# Mutating a nanobody against a bacterial cupin domain protein

Target, a bacterial cupin domain protein: MNTNVLKDIPYADDKMGKRKVVDTDDILIMQIALKPGQAVPDHNANSNVHLLIIEGTITANLDGTENTLEKGSLTPVAYKTPMQIKNKTDTPATFLVLKTPNPAKMS

Starting nanobody, numbered sequentially rather than by an antibody scheme: QWQLVESGGGLVQAGGSLRLSCTASGRTFSSYSNGWYRQTAGNEREWVAFIFLFGQPVYADSVKGRFTISRDNAKNTVYLQMNSLKPEDTAVYYCARYVESSGSGGQIAYWGQGTPVTVSS

Predicted structure:
């Protein structure tokens, strides 16, 4: 299935929006959509992750270090890294979470 | 040099409608996205609606279903249609245009001067 990540972005009202873009054994790609003030629930990276910012700006605290990730940035996040991700800006944002391998294949 | 001018604000009774316009002077057909914001005295500016380059709108929860953002590129104009207005919608409304900064990896926001909206009960 081909997905245009710039179209039909899955913003949600009361919580982060998300959709699955790719789901294979080797890779899971999720798209996350955050209105201003929305956040991803805190968690540790459940695979080796890359964050690719498609639109807007995201604040990511990665193992205690705060990062401002702008459109076009691609940021690696190692397995088990604690992540706190929020849209602290006043514009909507969307980004991809690329997980290799698929977390379903991690023990 | 170009400017954003809002219009369409005014006094309206609760339950009524207004249409705000935000027109850019000059040549502006390059890629951009647009937002509407509002501010009451003593408070931070609050995001209301946003429209992406490809036309997808996004709304704050408080206005979803009542407000509609749209864009007419031929007229260099962005609209905010406000229906079912409530007294809590009373604010100065600002439009913004977001333009890609060349070479620096960011966006520059350009703001209008605002148009006041008062919704009486």
């Amino acid at each position: 299935m081909n997905t245009n990540v710039l179209k039909d972005i899955p913003y949600a009202d009361d919580k982060m929006g998300k959709r699955k873009v790719v789901d294979t054994d080797d890779i899971l790609i999720m798209q996350i959509a955050l209105k201003p003030g929305q956040a991803v629930p805190d968690h540790n990276a459940n695979s080796n992750v890359h964050l690719l910012i498609i639109e807007g700006t995201i604040t990511a605290n990665l193992d205690g270090t705060e990062n401002t990730l702008e459109k076009g940035s691609l940021t690696p996040v190692a397995y088990k890294t604690p992540m706190q991700i929020k849209n602290k800006t006043d514009t909507p944002a969307t980004f991809l979470v690329l997980k290799t391998p698929n977390p379903a294949k991690m023990s | 040099q170009w400017q954003l001018v809002e219009s369409g604000g005014g006094l309206v009774q609760a339950g009524g409608s207004l249409r705000l316009s935000c027109t850019a002077s000059g040549r502006t057909f390059s890629s951009y996205s647009n937002g509407w914001y509002r501010q009451t005295a003593g408070n931070e500016r609050e995001w209301v609606a946003f429209i992406f380059l490809f036309g997808q709108p996004v709304y704050a929860d408080s206005v979803k279903g009542r407000f509609t953002i749209s864009r007419d590129n031929a007229k260099n104009t962005v609209y905010l249609q406000m229906n079912s207005l409530k007294p809590e919608d009373t604010a100065v409304y600002y439009c913004a245009r977001y333009v890609e900064s060349s070479g620096s990896g960011g966006q520059i926001a350009y703001w209008g001067q605002g148009t006041p909206v008062t919704v009486s009960s």

All structures and effects on binding described here are computed, not measured.

## Trial 1: p.Phe52Ile

With p.Phe52Ile in CDR2, the modelled interface deteriorates sharply. In the starting design, which serves as the parent, Phe52 rests against target Tyr11, Glu55 and Pro92; the mutant cannot be placed reliably on the target. Isoleucine is also hydrophobic, so the size or flatness of the ring probably matters.

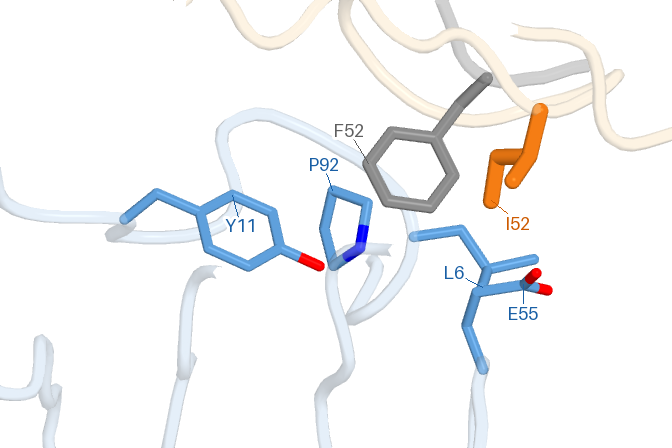
The p.Phe52Ile site, with the old side chain gray, the new one orange, and target Leu6, Tyr11, Glu55 and Pro92 blue. Here and below, any dashes link polar atoms that lie close in one sampled model; only those that persist from model to model count as bonds in the text.

## Trial 2: p.Gln56Pro/p.Tyr59Phe

The CDR2 pair p.Gln56Pro/p.Tyr59Phe is strongly disfavored by the calculation, leaving no dependable pose. In the parent, Gln56 hydrogen-bonds to the backbone of target Asp8 and Ile9, while Tyr59 bonds to target Lys35 through its own backbone. Phenylalanine could keep that bond, whereas proline removes the side-chain amide and constrains the loop. Proline is thus the likelier cause, though it is not tested alone.

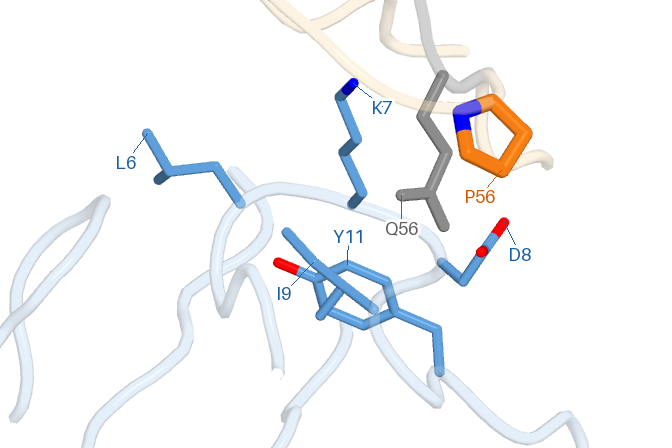
The p.Gln56Pro site beside target Leu6, Lys7, Asp8, Ile9 and Tyr11.

## Trial 3: p.Phe54Asn/p.Glu100Gln

The predicted effect of p.Phe54Asn/p.Glu100Gln is negative. In CDR2, residue 54 trades packing against target Leu6 for a hydrogen bond to its backbone. In CDR3, neutral Gln100 loses the salt bridge that glutamate makes with target Lys71. Either loss could be responsible.

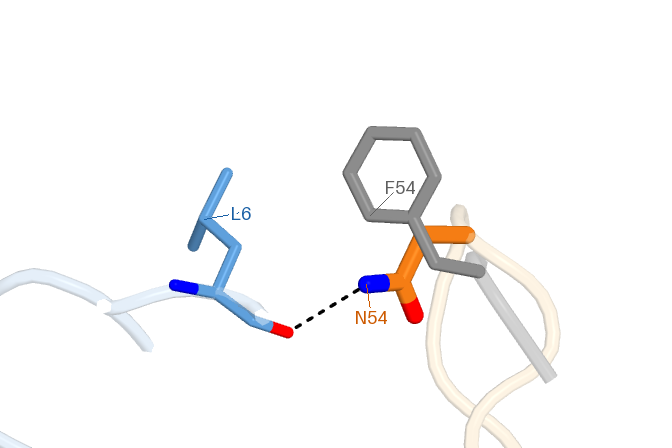
A view of p.Phe54Asn with target Leu6.

## Trial 4: p.Phe50Tyr

The CDR2 mutation p.Phe50Tyr is expected to hurt. Both rings lie against target Thr91 and Pro92, but binder Tyr98 now loses its contact with Thr91. The added hydroxyl may disturb how the aromatic side chains share this patch.

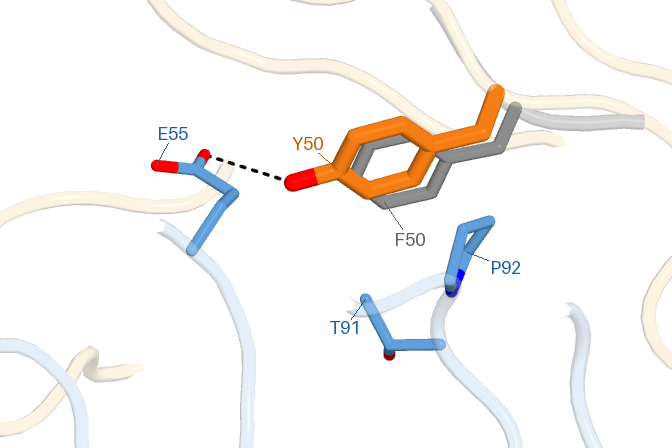
Target Glu55, Thr91 and Pro92 around p.Phe50Tyr.

## Trial 5: p.Phe54Met

With p.Phe54Met, the prediction is essentially unchanged, and the parent is kept. Phe54 leans on target Leu6, whereas methionine only grazes Leu6 and Lys7. A flexible hydrophobic side chain seems an adequate substitute for this ring.

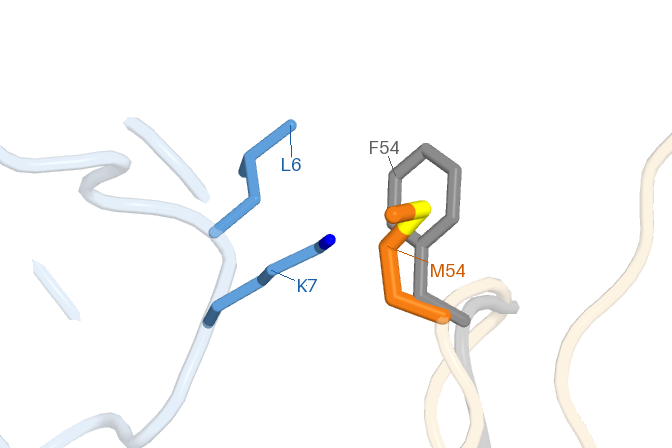
The p.Phe54Met site with target Leu6 and Lys7.

## Trial 6: p.Ser101Tyr/p.Gln107Arg

With p.Ser101Tyr/p.Gln107Arg in CDR3, the modelled interface improves, and this design becomes the parent. Arg107 hydrogen-bonds to target Thr91, whereas glutamine has no lasting contact; residue 101 has none before or after. Arginine's longer reach plausibly explains the gain, but the two mutations are not separated.

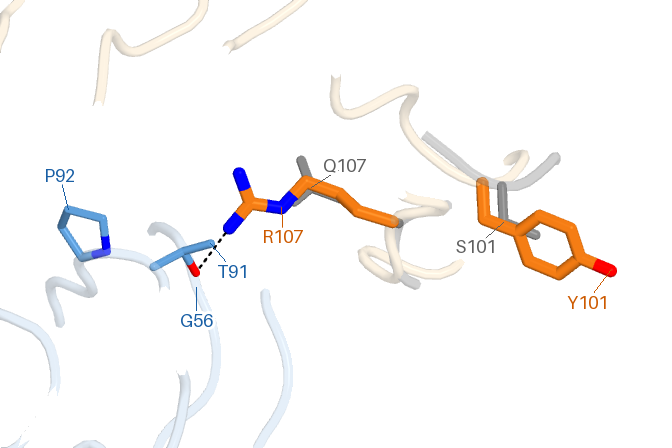
The p.Ser101Tyr/p.Gln107Arg sites with target Gly56, Thr91 and Pro92.

## Trial 7: p.Ile108Glu

In CDR3, p.Ile108Glu is predicted to destabilize the complex. Neither side chain engages the target consistently, yet binder Asp61 loses a hydrogen bond to the backbone of target Asp14. The new charge may act indirectly; local contacts do not explain the result.

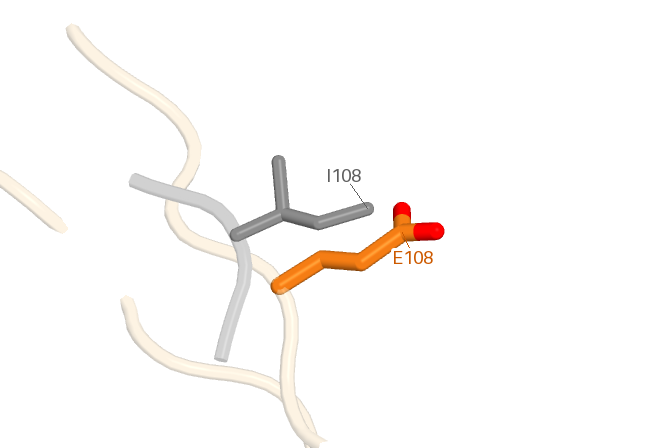
The p.Ile108Glu site, with no target residue near enough to draw.

## Trial 8: p.Val58Leu

The CDR2 mutation p.Val58Leu has a large negative predicted effect. Leucine touches the same target residues as valine: Tyr11, Lys35 and Pro92. Elsewhere, however, binder Phe50, Phe52 and Asp61 lose their packing against target Thr91, Glu55 and Asp13, respectively. Binder Phe54 gains contact with target Lys7, and binder Arg107 a salt bridge to target Glu55, without compensating. One extra carbon in a snug site apparently shifts the wider interface.

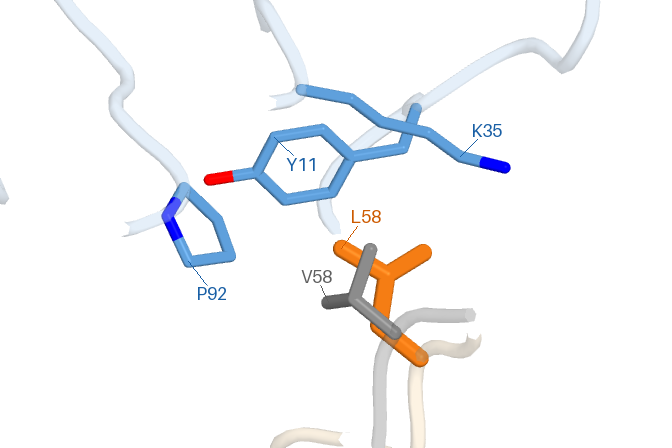
Target Tyr11, Lys35 and Pro92 around p.Val58Leu.

## Trial 9: p.Phe54Val/p.Tyr98Leu

Together, p.Phe54Val/p.Tyr98Leu are expected to hurt badly, and no trustworthy pose emerges. The parent sets Phe54 against target Leu6, and CDR3's Tyr98 against target Thr91. Smaller, branched side chains may fail to cover these surfaces. The tolerance for methionine at 54 casts suspicion on Leu98, although valine is shorter and stiffer than methionine and could contribute.

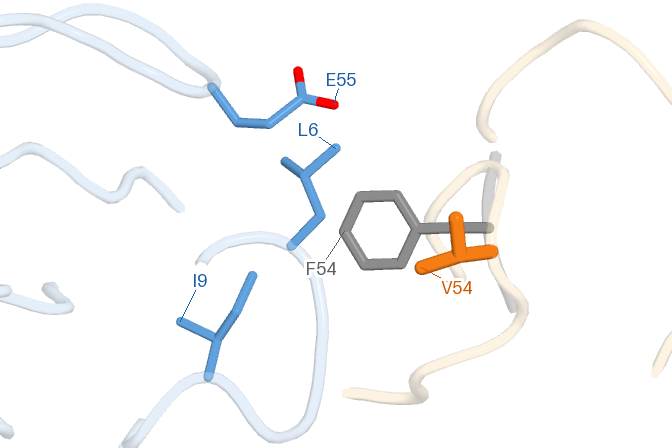
A view of p.Phe54Val with target Leu6, Ile9 and Glu55.

## Trial 10: p.Gly105Asp

After p.Gly105Asp in CDR3, the modelled interface deteriorates greatly. Glycine's glancing contact with target Lys71 disappears, as do the hydrogen bonds from binder Arg107 to target Thr91 and from binder Asp61 to the backbone of target Asp14. The loop may need glycine's flexibility, or the new carboxylate may be repelled by nearby target Glu70.

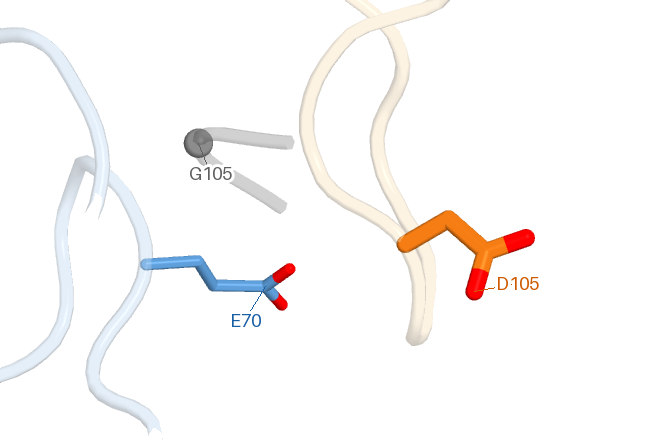
The p.Gly105Asp site near target Glu70, with the old binder superimposed on the new pose.

## Trial 11: p.Tyr98Asn

The mutation p.Tyr98Asn is predicted to destabilize the complex severely. The ring that meets target Thr91 is gone, and the binder's placement becomes uncertain. This single change suggests that position 98 needs a large aromatic side chain, which also fits the result with leucine in trial 9.

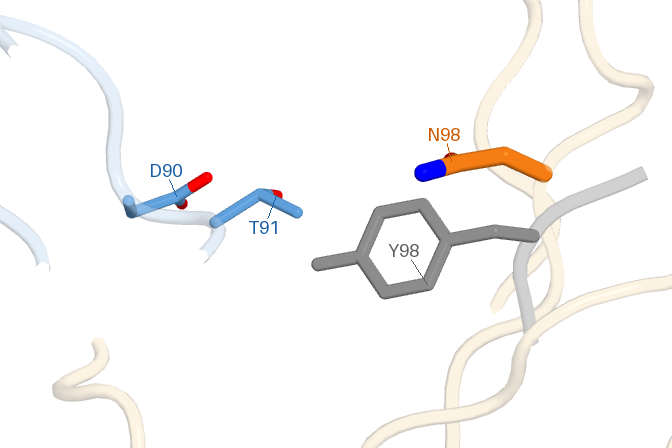
Target Asp90 and Thr91 beside p.Tyr98Asn.

## Trial 12: p.Asn34Asp/p.Ser102Leu

The predicted effect of p.Asn34Asp/p.Ser102Leu is neutral, so the parent stays. Neither residue 34 in CDR1 nor residue 102 in CDR3 holds a persistent target contact, before or after. A neutral pair can mean two harmless mutations or two opposing effects.

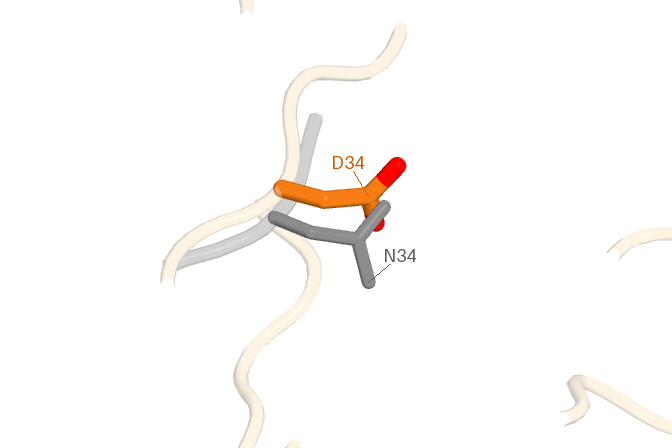
The p.Asn34Asp site, with no target residue within drawing range.

## Trial 13: p.Phe52Tyr/p.Phe54Arg

The combination p.Phe52Tyr/p.Phe54Arg is disfavored by the calculation. Tyr52 stays against target Tyr11 and Glu55, adds a hydrogen bond to Tyr11, and exchanges target Pro92 for Ile9. Arg54 only brushes target Leu6 and Lys7, bringing positive charge near that lysine. The added polarity may suit this largely hydrophobic patch poorly, but neither mutation can be singled out.

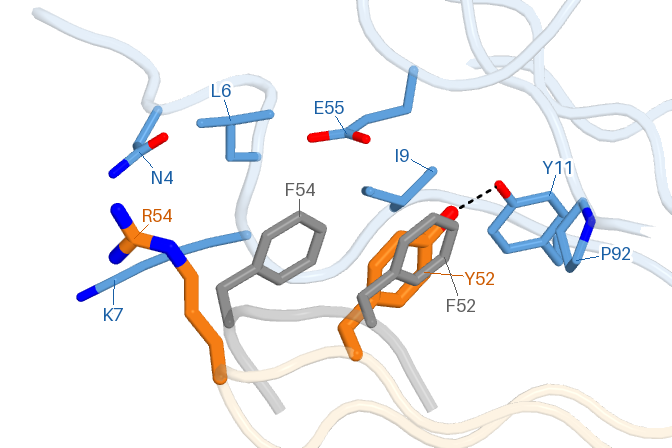
The p.Phe52Tyr/p.Phe54Arg sites among target Leu6, Lys7, Ile9, Tyr11, Glu55 and Pro92.

## Trial 14: p.Asn34Asp

On its own, p.Asn34Asp is expected to help, and it is carried into the parent. Residue 34 still makes no sustained target contact, so the effect is presumably indirect: binder Tyr98 gains a hydrogen bond to target Asp90, while binder Trp47 loses contact with target Pro92. Since trial 12 starts from the same parent, p.Ser102Leu appears to cancel the benefit there.

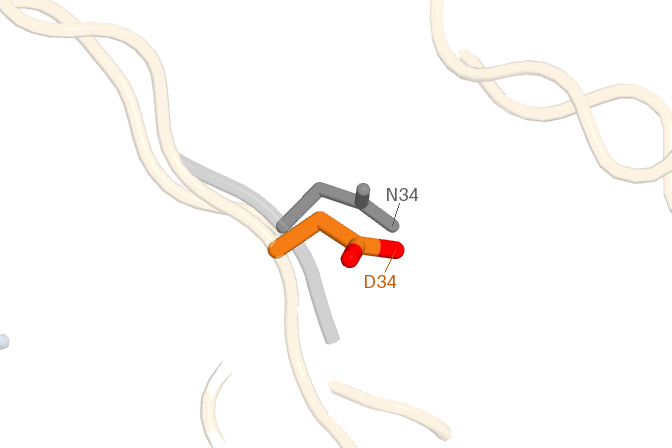
A view of p.Asn34Asp, with no target residue close enough to show.

## Trial 15: p.Phe52Val/p.Phe54Ile

For p.Phe52Val/p.Phe54Ile, the predicted effect is strongly negative. In the current parent, Phe52 covers target Tyr11 and Glu55, and Phe54 covers target Leu6, Ile9 and Glu55. Val52 scarcely reaches Glu55, and Ile54 holds no regular contact. Binder Lys64 also loses packing against target Asp13, although binder Trp47 regains target Pro92. The branched replacements seem too short to fill the space of the two rings.

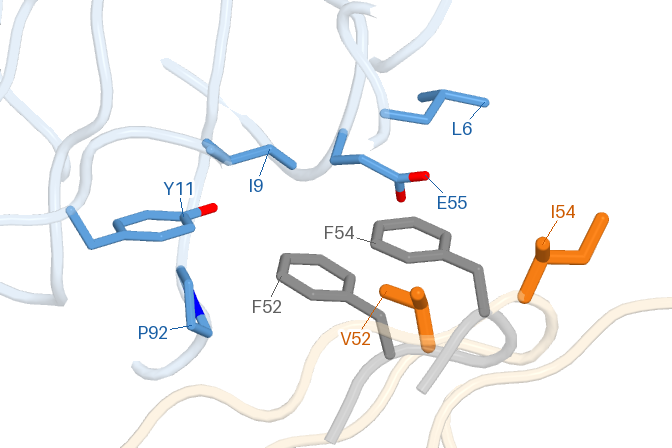
Target Leu6, Ile9, Tyr11, Glu55 and Pro92 around p.Phe52Val/p.Phe54Ile.

## Trial 16: p.Leu53His

In CDR2, p.Leu53His is predicted to stabilize the complex and joins the parent. Leucine has no stable partner on the target, whereas histidine hydrogen-bonds to target Glu55. The gain probably comes from giving that carboxylate a donor while keeping both flanking phenylalanines.

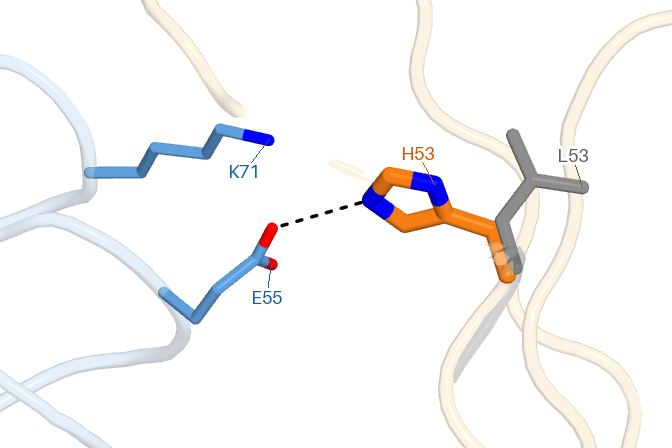
The p.Leu53His site with target Glu55 and Lys71.

## Trial 17: p.Phe50His

With p.Phe50His, the modelled interface deteriorates. Histidine still lies against target Thr91 and Pro92, so the contacts alone give no explanation. Taken with tyrosine in trial 4, the result suggests that this patch prefers a wholly nonpolar ring.

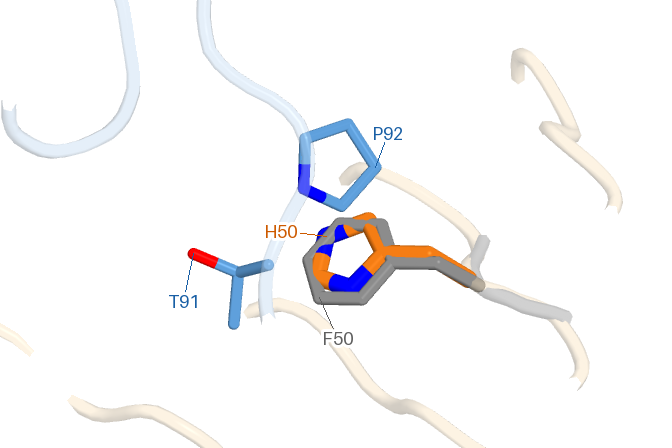
Target Thr91 and Pro92 beside p.Phe50His.

## Trial 18: p.Tyr98Phe

The mutation p.Tyr98Phe makes little predicted difference, and the parent keeps tyrosine. Either ring sits against target Thr91. The hydrogen bond to target Asp90 seen in trial 14 is already absent in this parent, consistent with the ring mattering more than its hydroxyl.

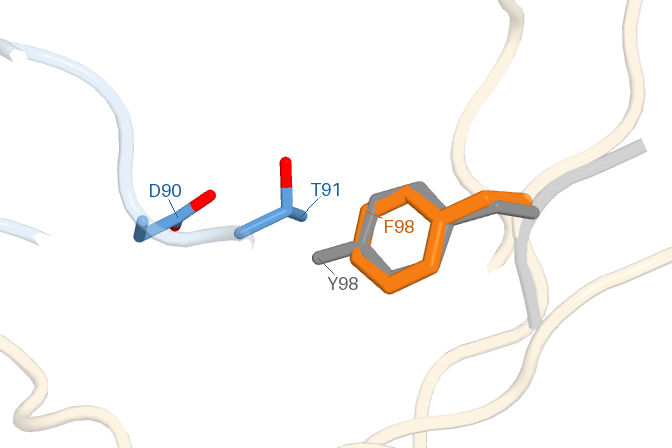
A view of p.Tyr98Phe with target Asp90 and Thr91.

## The resulting design: p.Asn34Asp/p.Leu53His/p.Ser101Tyr/p.Gln107Arg

The best design is the parent established in trial 16. It is strongly favored over the starting nanobody by the calculation, and its interface is predicted with confidence.

Its sequence: QWQLVESGGGLVQAGGSLRLSCTASGRTFSSYSDGWYRQTAGNEREWVAFIFHFGQPVYADSVKGRFTISRDNAKNTVYLQMNSLKPEDTAVYYCARYVEYSGSGGRIAYWGQGTPVTVSS

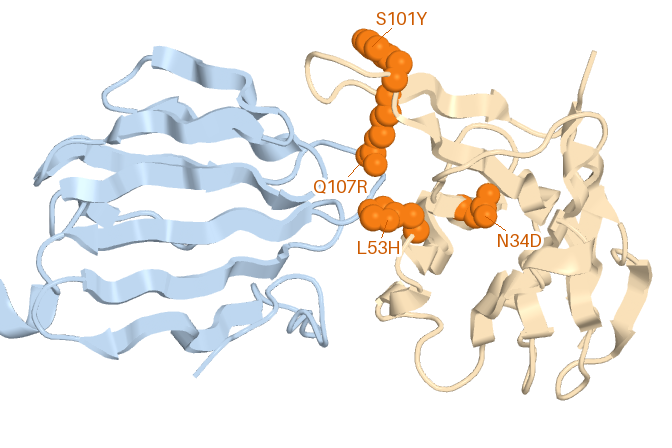
The whole final complex, with the target pale blue, the binder pale orange and the side chains that differ from the start as orange spheres.

## What this target wants from a binder

The predictions favor a closely fitted hydrophobic center over target Tyr11, Thr91 and Pro92. On the binder, that means phenylalanine at 50 and 52, compact valine at 58, and an aromatic ring, tyrosine or phenylalanine, at 98. Position 54, beside target Leu6, accepts phenylalanine or methionine.

Around this center, the favored design supplies hydrogen-bond donors: His53 for target Glu55, Gln56 for the target backbone at Asp8 and Ile9, and Arg107, introduced together with Tyr101, for target Thr91. Binder Glu100 pairs with target Lys71, and binder Asp34 seems to help indirectly. The framework also takes part, though these positions are untested: binder Tyr37 meets target Asp90, Trp47 covers target Lys35, Pro36 and Pro92, and binder Asp61 and Lys64 form salt bridges with target Lys35 and Asp13, respectively.

The predictions argue against smaller nonaromatic side chains at binder positions 52 and 98, polar rings at 50, extra bulk at 58 and probably proline at 56. They also disfavor acidic replacements for Gly105 and Ile108, even though those binder residues have little or no direct contact with the target.